# Mutating a nanobody against NifZ

Target, NifZ from Klebsiella oxytoca: MRPKFTFSEEVRVVRAIRNDGTVAGFAPGALLVRRGSTGFVRDWGVFLQDQIIYQIHFPETDRIIGCREQELIPITQPWLAGNLQYRDSVTCQMALAVNGDVVVSAGQRGRVEATDRGELGDSYTVDFSGRWFRVPVQAIALIEEREE

Starting nanobody (VHH): QVQLVESGGGLVQAGGSLRLSCAASGSTFGFDLMGWYRQAPGKQRELVAAIGTDGLEFYGDFVKGRFTISRGNAKNTVYLQMNSLSVEDTAVYYCAADTNNEGPSDFEYWGQGTQVTVSS

This is the structural model for those sequences.
Amino acid sequence: MRPKFTFSEEVRVVRAIRNDGTVAGFAPGALLVRRGSTGFVRDWGVFLQDQIIYQIHFPETDRIIGCREQELIPITQPWLAGNLQYRDSVTCQMALAVNGDVVVSAGQRGRVEATDRGELGDSYTVDFSGRWFRVPVQAIALIEEREE
Amino acid sequence: QVQLVESGGGLVQAGGSLRLSCAASGSTFGFDLMGWYRQAPGKQRELVAAIGTDGLEFYGDFVKGRFTISRGNAKNTVYLQMNSLSVEDTAVYYCAADTNNEGPSDFEYWGQGTQVTVSS
């Protein structure tokens, strides 16, 4: 099994990492790494014969945290989650419902009314036909190359 | 260690209904997002439904109002009511849970899956 990332390579974490109870010195569920954080590969190992775990040094906190390969991207890869801005036009990628009633259909257009960099990563308040929803970036996609 | 245990799968005739249940155990913390994925033979795993602690429900496009997700009182249990089932719904259904309320993309924890088979 060949690792995707090499020693000292800078990477970005694409999801928040919380202690599942195995990291000493932190409560279970404690936030260890914020989504979007960057760090440097210090080491890696193969676990369970097919899972690569990278030891990533995060300079801001001076911590070394194990991250799965799917939790990381190269720093050179665009981080599209942070590119949405106030008033961007988006489409909803899934149906949203409240108490079983669909209130936003997949494909429905909305407009970004707020962006928020939170502890768990970025979220967006989106206006879908006059109703505002706080949604993760994965629920929306930027409307591309249309004559607007 | 966190374990997700699915139940309620089985064989059902087309047009019928099933209710899937999933309980999370081995955790002293709650999950912000719980949900269901499915995988049919030869196909990629796809989102069926997810629900956050704020009550917002997310459904895959193919659900079209046939399925309803809900959470139990303890917030570490999730249910999927599946109505108007067709043969295309035949798949292994996996419970998933995440401590991030980032929406249904990559979940941290997964169950072993329960088979749903819809006969014509």

The site centred on a NifZ strand at Ala95 to Val98, its flanking loops, and the nearby stretch from Phe133 to Ala139. The nanobody's CDR2 paired with that strand, while CDR3 began near target Arg15, Ala16 and Arg35. Numbering is sequential along each chain, with no antibody scheme, and residues not marked as the target's belong to the binder. All structures and binding effects were computed, not measured.

## E57S + T99E + P104F

E57S + T99E + P104F greatly reduced predicted binding. Glu57 had hydrogen-bonded to the backbone of target Asn99 and Gly100, Thr99 had only grazed NifZ, and Pro104 had rested on target Met94. Serine may be too short for those bonds, but no reliable pose emerged and the three effects could not be separated.

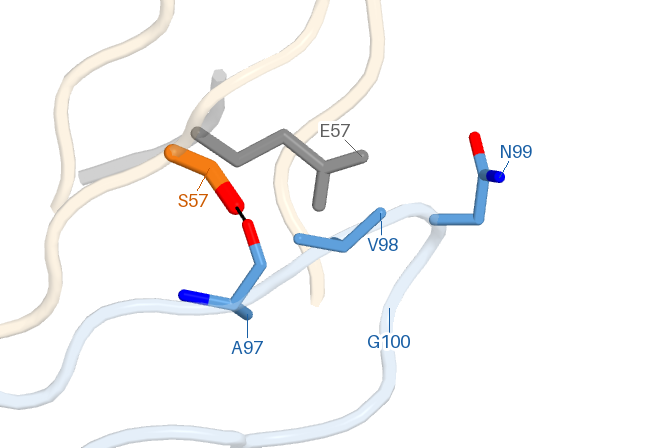
E57S beside target Ala97 to Gly100, with the old side chain gray, the new one orange and target residues blue. In every panel, a dashed line is a polar contact in that particular model; some don't hold up in repeat predictions, and the text doesn't count them.

## E57M + N100K

With E57M + N100K, the modelled interface deteriorated sharply. Methionine has no carboxylate to accept Glu57's hydrogen bonds, and lysine replaced an asparagine bonded to the backbone of target Ala16. Either could have mattered, as the variant could not be placed confidently. The starting design remained the baseline.

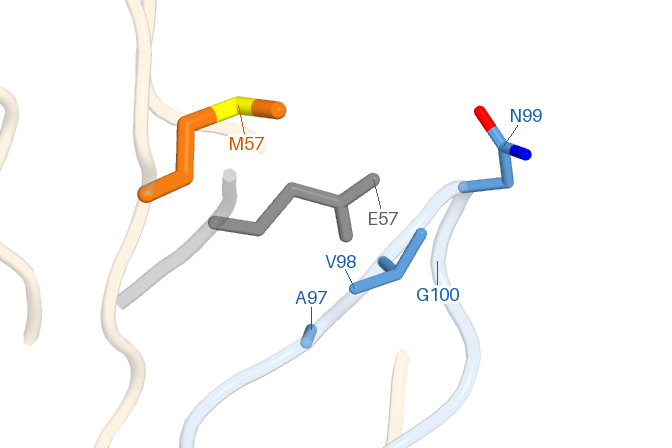
E57M next to target Ala97, Val98, Asn99 and Gly100.

## G52Q + F58L

G52Q + F58L greatly improved predicted binding and became the baseline. Where glycine had made no steady contact, Gln52 hydrogen-bonded to the backbone of target Arg134. Leu58 kept phenylalanine's hydrophobic partners, target Met94, Leu96 and Pro136. Asp32 and Asp54 also gained salt bridges to target Arg134, and Leu33 met target Pro136. The new polar contacts plausibly anchored a second NifZ strand.

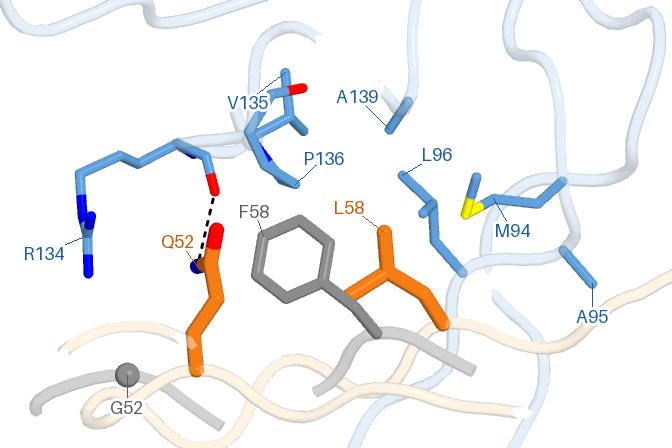
G52Q and F58L with target Met94, Leu96, Arg134 and Pro136.

## E102I + P104L

Predicted binding was essentially unchanged by E102I + P104L, so the baseline stood. Ile102 traded glutamate's salt bridge with target Arg35 for packing against target Gly121 to Ser123 and Pro136. Leu104 reached target Met94, Pro136 and Gln138, where proline no longer held a contact. Losing the Leu33 contact and both bridges to target Arg134 may have offset these gains.

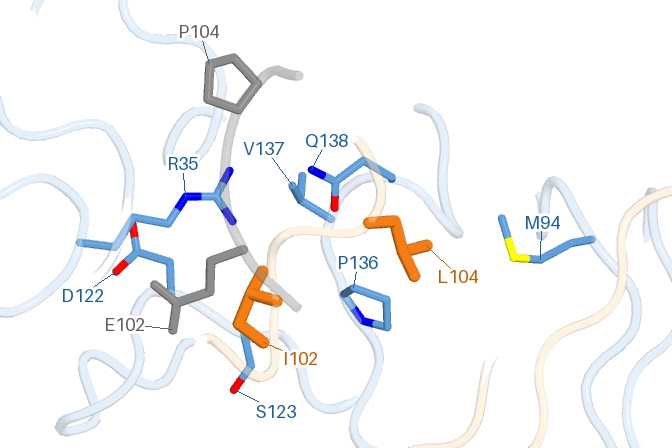
E102I and P104L among target Arg35, Met94, Ser123, Pro136 and Gln138.

## E102I + G103N + P104L

The modelled interface improved with E102I + G103N + P104L, and all three were carried forward. In a shifted pose, Ile102 lay against target Ser123 and Leu104 against target Met94, Pro136 and Gln138. Asn103, Ser105 and the Leu104 backbone all hydrogen-bonded to that glutamine, although the Leu33 contact and the bridges to target Arg134 were again lost.

Only G103N distinguished this variant from the previous one, so it made the difference in this setting. Glycine had hardly touched NifZ, and asparagine probably helped by adding an amide partner and restraining the loop.

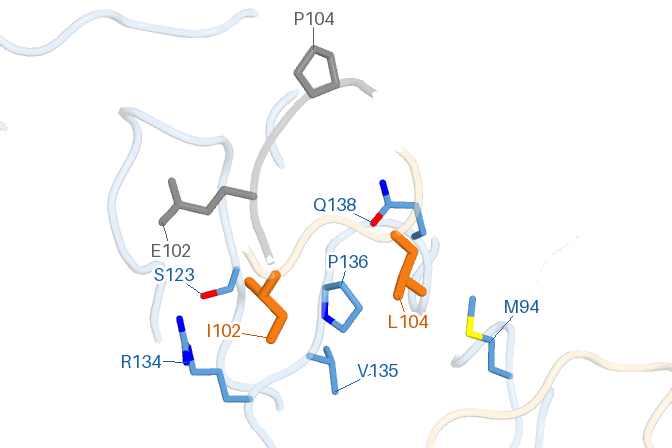
E102I and P104L near target Met94, Ser123, Pro136 and Gln138, with the old binder laid onto the new pose.

## S105N

S105N left predicted binding about level and was not kept. Serine's hydrogen bond to target Gln138 gave way to a glancing contact, and the Leu104 backbone bond disappeared too, suggesting that neither was essential.

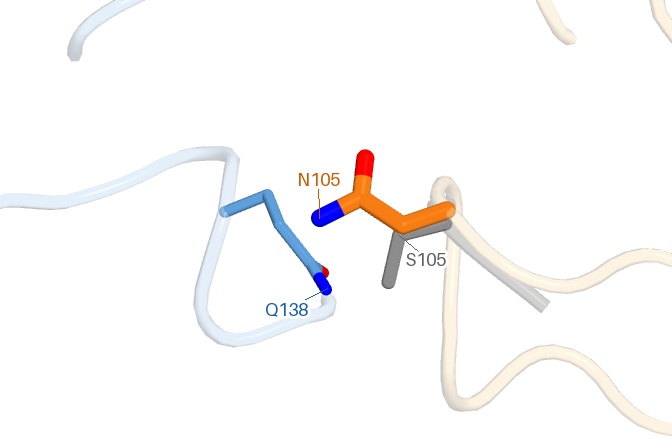
S105N beside target Gln138.

## E57L

E57L alone severely reduced predicted binding and was dropped. Leucine preserved the backbone pairing and packing with target Ala97, but lost the hydrogen bonds to the backbone of target Asn99 and Gly100. New contacts from Asp61 to target Ala106 and Asn101 to target Leu120 did not compensate. This NifZ loop apparently needed an acceptor for its backbone amides, which a hydrocarbon cannot supply.

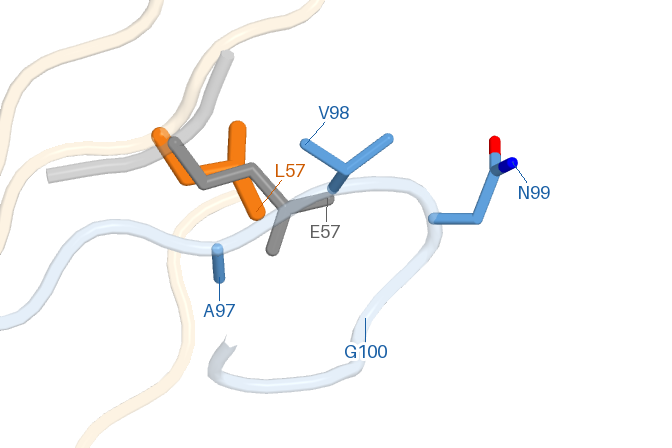
E57L alongside target Ala97 to Gly100.

## N100K + N101S + S105T

A slight improvement in predicted binding made N100K + N101S + S105T the baseline. Lys100 leaned on target Leu120 as asparagine had, Ser101 newly brushed the same residue, and Thr105 replaced a hydrogen bond to target Gln138 with packing. These small changes did not clearly explain the gain.

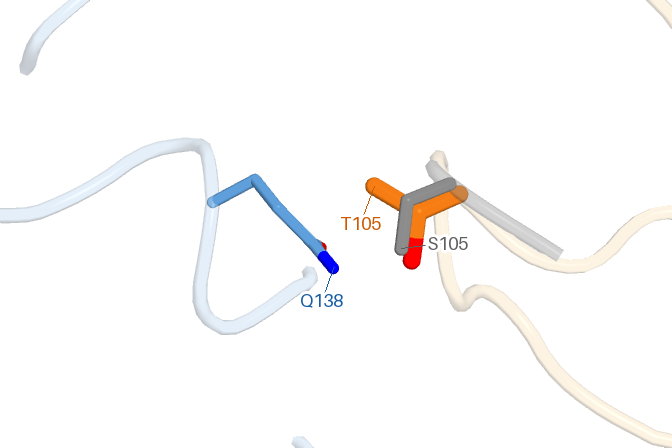
S105T next to target Gln138.

## G55V + L56G + I102Y

The modelled interface deteriorated badly under G55V + L56G + I102Y, which was discarded without a dependable pose. Gly55 had skimmed the NifZ strand, Leu56 had covered target Leu96 and Phe133, and Ile102 had by then spanned target Ser123 and Arg134 to Pro136. Lost hydrophobic packing or crowding by the larger residues could have been responsible.

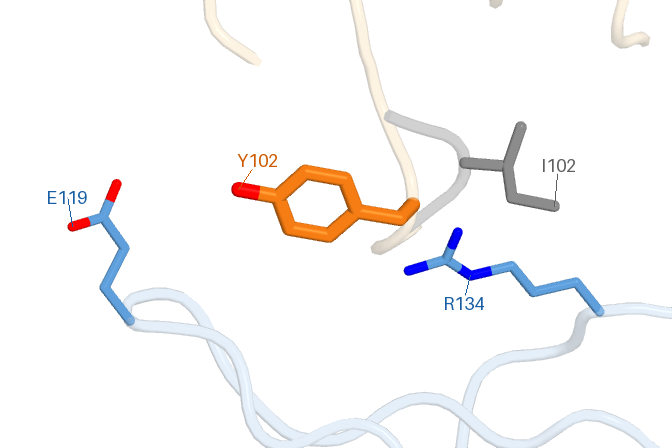
I102Y with target Glu119 and Arg134, the old binder overlaid on the new pose.

## N103D + T105D

N103D + T105D made no real difference to predicted binding, and the baseline held. Asn103 and Thr105 had both contacted target Gln138. Each aspartate hydrogen-bonded to it and added a salt bridge to target Arg35, while Ile102 lost target Arg134. The new charge pairs may have only repaid the cost of shedding water.

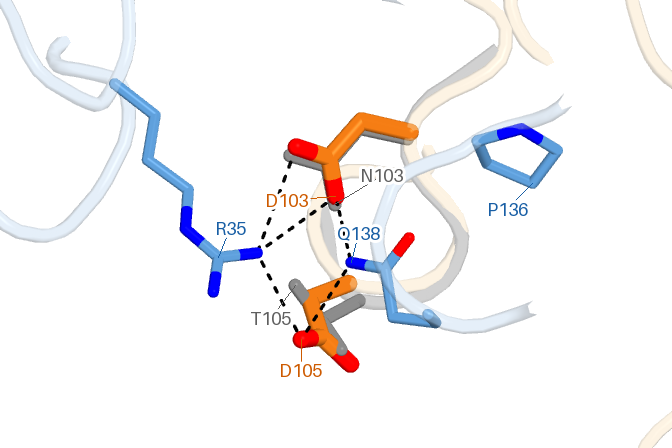
N103D and T105D near target Arg35, Pro136 and Gln138, with the old binder superposed on the new pose.

## Y59M + K100Y + N103E

After Y59M + K100Y + N103E, predicted binding stayed about the same, and none was retained. Met59 kept tyrosine's backbone bond to target Ala95. As the pose shifted, Tyr100 reached beyond target Leu120 to target Ala16, Arg18 and Leu31, and Glu103 exchanged the bond to target Gln138 for a bridge to target Arg35. Leu47 and Ile102 lost packing, possibly cancelling the gains.

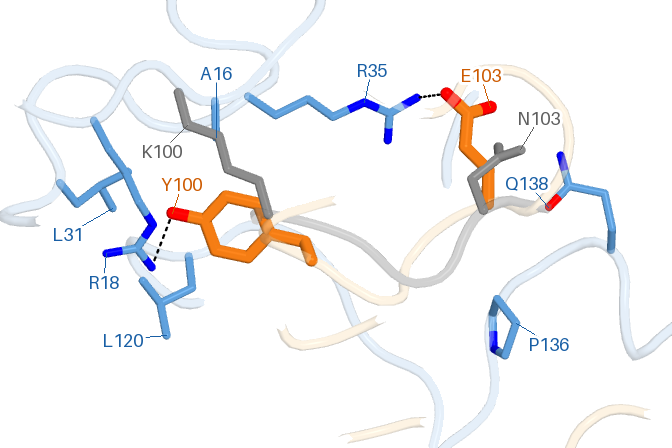
K100Y and N103E among target Arg18, Arg35, Leu120 and Gln138, the old binder laid onto the new pose.

## T105I

T105I slightly reduced predicted binding and was set aside. Isoleucine sat against target Gln138 as threonine had, while Ile102 lost touch with target Arg134. A small polar group may suit this glutamine a little better.

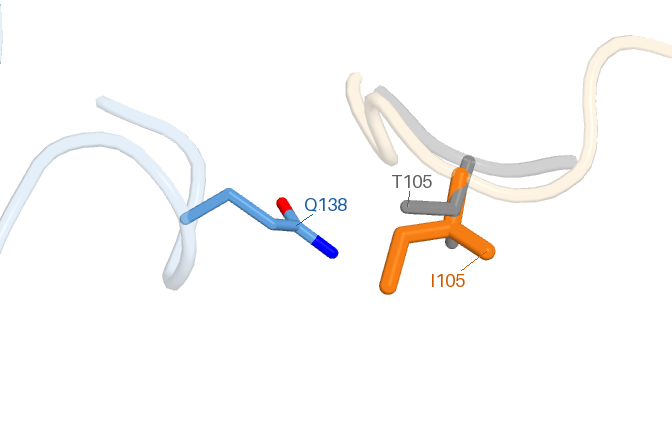
T105I beside target Gln138.

## E57K + K100W + L104M

Predicted binding fell steeply with E57K + K100W + L104M, leaving the baseline in place. With no trustworthy pose, the fate of Lys100's contact with target Leu120 and of Leu104's packing was unknown. Lysine cannot accept Glu57's hydrogen bonds, so the E57L result made E57K the leading suspect.

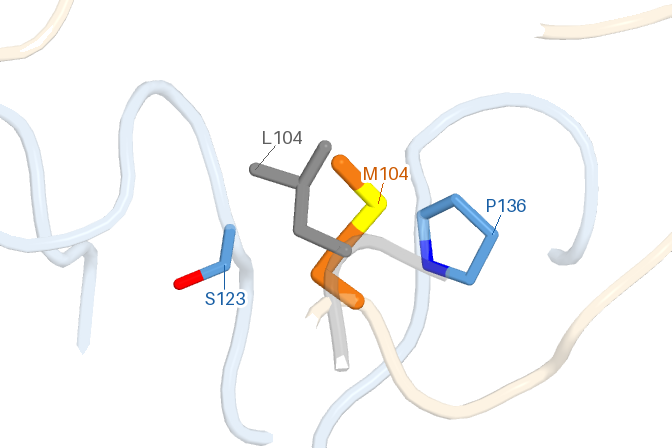
L104M near target Ser123 and Pro136, with the old binder overlaid on the new pose.

## E57I + N103Y + L104S

E57I + N103Y + L104S caused a large deterioration of the modelled interface and was rejected. It removed the Glu57 carboxylate, the Asn103 amide that bonded target Gln138, and the leucine covering target Met94 and Pro136. Any of these could have contributed, and the resulting pose was too uncertain to interpret.

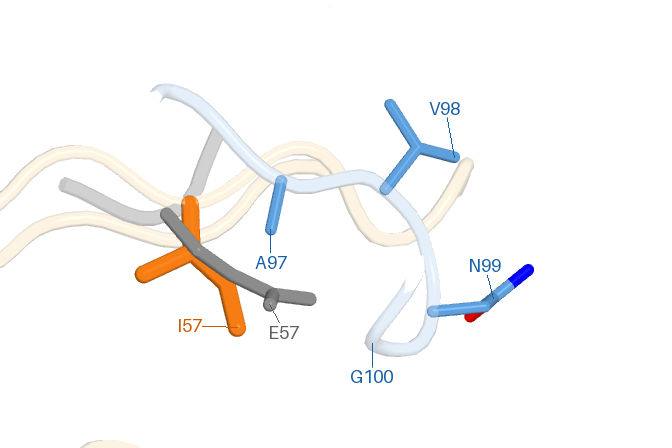
E57I next to target Ala97 to Gly100.

## L58F

The reversion L58F left predicted binding effectively unchanged, so leucine stayed. Phenylalanine added target Val135 and Ala139 to leucine's contacts, and the bridges to target Arg134 returned, but Ile102 lost packing. This tolerance suggested that G52Q had driven the earlier gain, although CDR3 had changed in between.

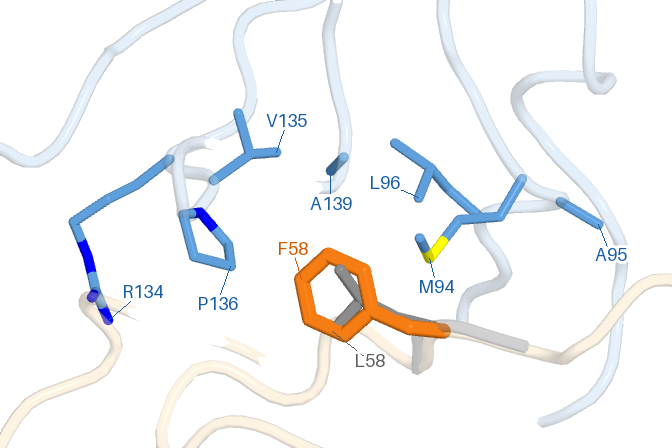
L58F among target Met94, Leu96, Val135, Pro136 and Ala139.

## F107L

F107L slightly improved predicted binding and became the baseline. Neither side chain held a contact with NifZ, so the effect was presumably indirect, through CDR3 shape. Asp32 and Asp54 regained their bridges to target Arg134, while Ile102 left target Arg134 to Pro136 and picked up target Gly121.

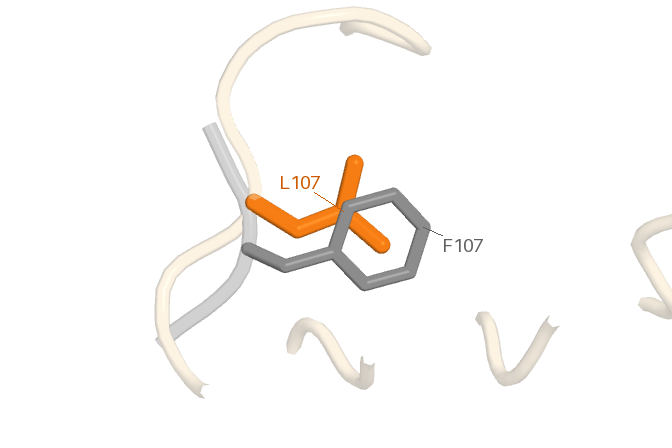
F107L, with no target residue close enough to be drawn.

## S101W + I102Y + T105G

S101W + I102Y + T105G reduced predicted binding and was not adopted. Trp101 settled on target Pro136, which serine had only grazed. Ile102 had packed along target Leu120 to Asp122 and bonded to the backbone of target Val137, whereas Tyr102 contacted target Asp122 and Ser123 and hydrogen-bonded to target Arg134. Both salt bridges to that arginine vanished, perhaps displaced by tyrosine, and Gly105 gave up most of the contact with target Gln138.

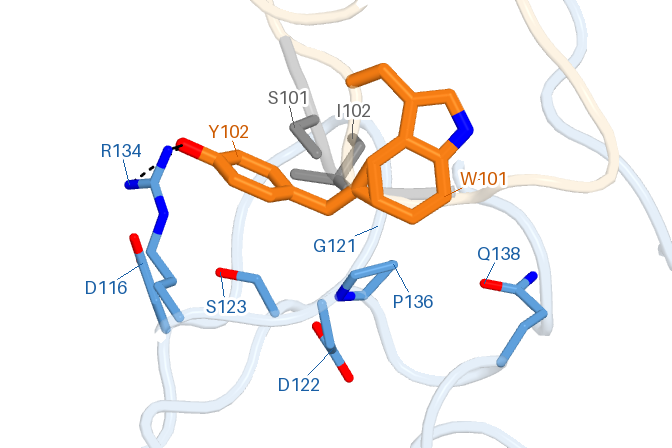
S101W and I102Y near target Asp122, Ser123, Arg134 and Pro136, the old binder superposed on the new pose.

## The best design and what NifZ wants

The best design carried G52Q + F58L + N100K + N101S + E102I + G103N + P104L + S105T + F107L. Its predicted binding was greatly improved over the start, and its interface was modelled with confidence.

Final nanobody: QVQLVESGGGLVQAGGSLRLSCAASGSTFGFDLMGWYRQAPGKQRELVAAIQTDGLELYGDFVKGRFTISRGNAKNTVYLQMNSLSVEDTAVYYCAADTKSINLTDLEYWGQGTQVTVSS

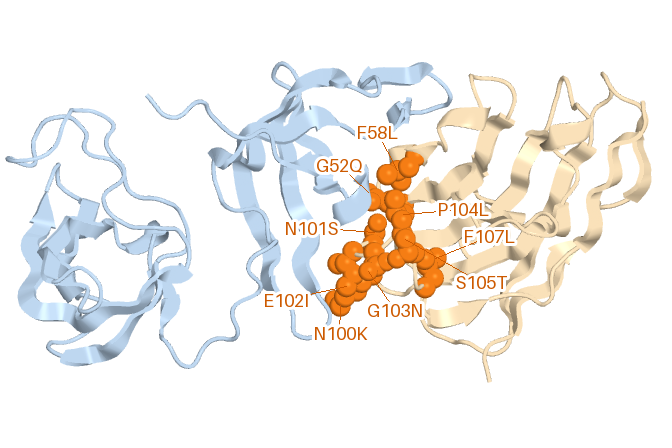
The final complex, with NifZ pale blue, the binder pale orange and side chains that differ from the start as orange spheres.

The predictions favored a CDR2 paired through the backbone at positions 57 and 59 with target Ala97 and Ala95, with Glu57 accepting hydrogen bonds from target Asn99 and Gly100. Around it they favored leucine or phenylalanine at 58 on target Met94, Leu96 and Pro136, and probably Gln52 for the backbone of target Arg134. Leu56 covered target Phe133, while Asp32 and Asp54 bridged to target Arg134, though one improvement came despite losing those bridges.

In CDR3, the preferred combination was aliphatic residues at 102 and 104 with Asn103 bonding to target Gln138. Position 105 was fairly tolerant.

The clearest thing to avoid was replacing Glu57, since every variant that did so had far weaker predicted binding. Both variants containing Tyr102 also did worse, though it was never tested alone, and those adding acidic partners for target Arg35 brought no predicted gain.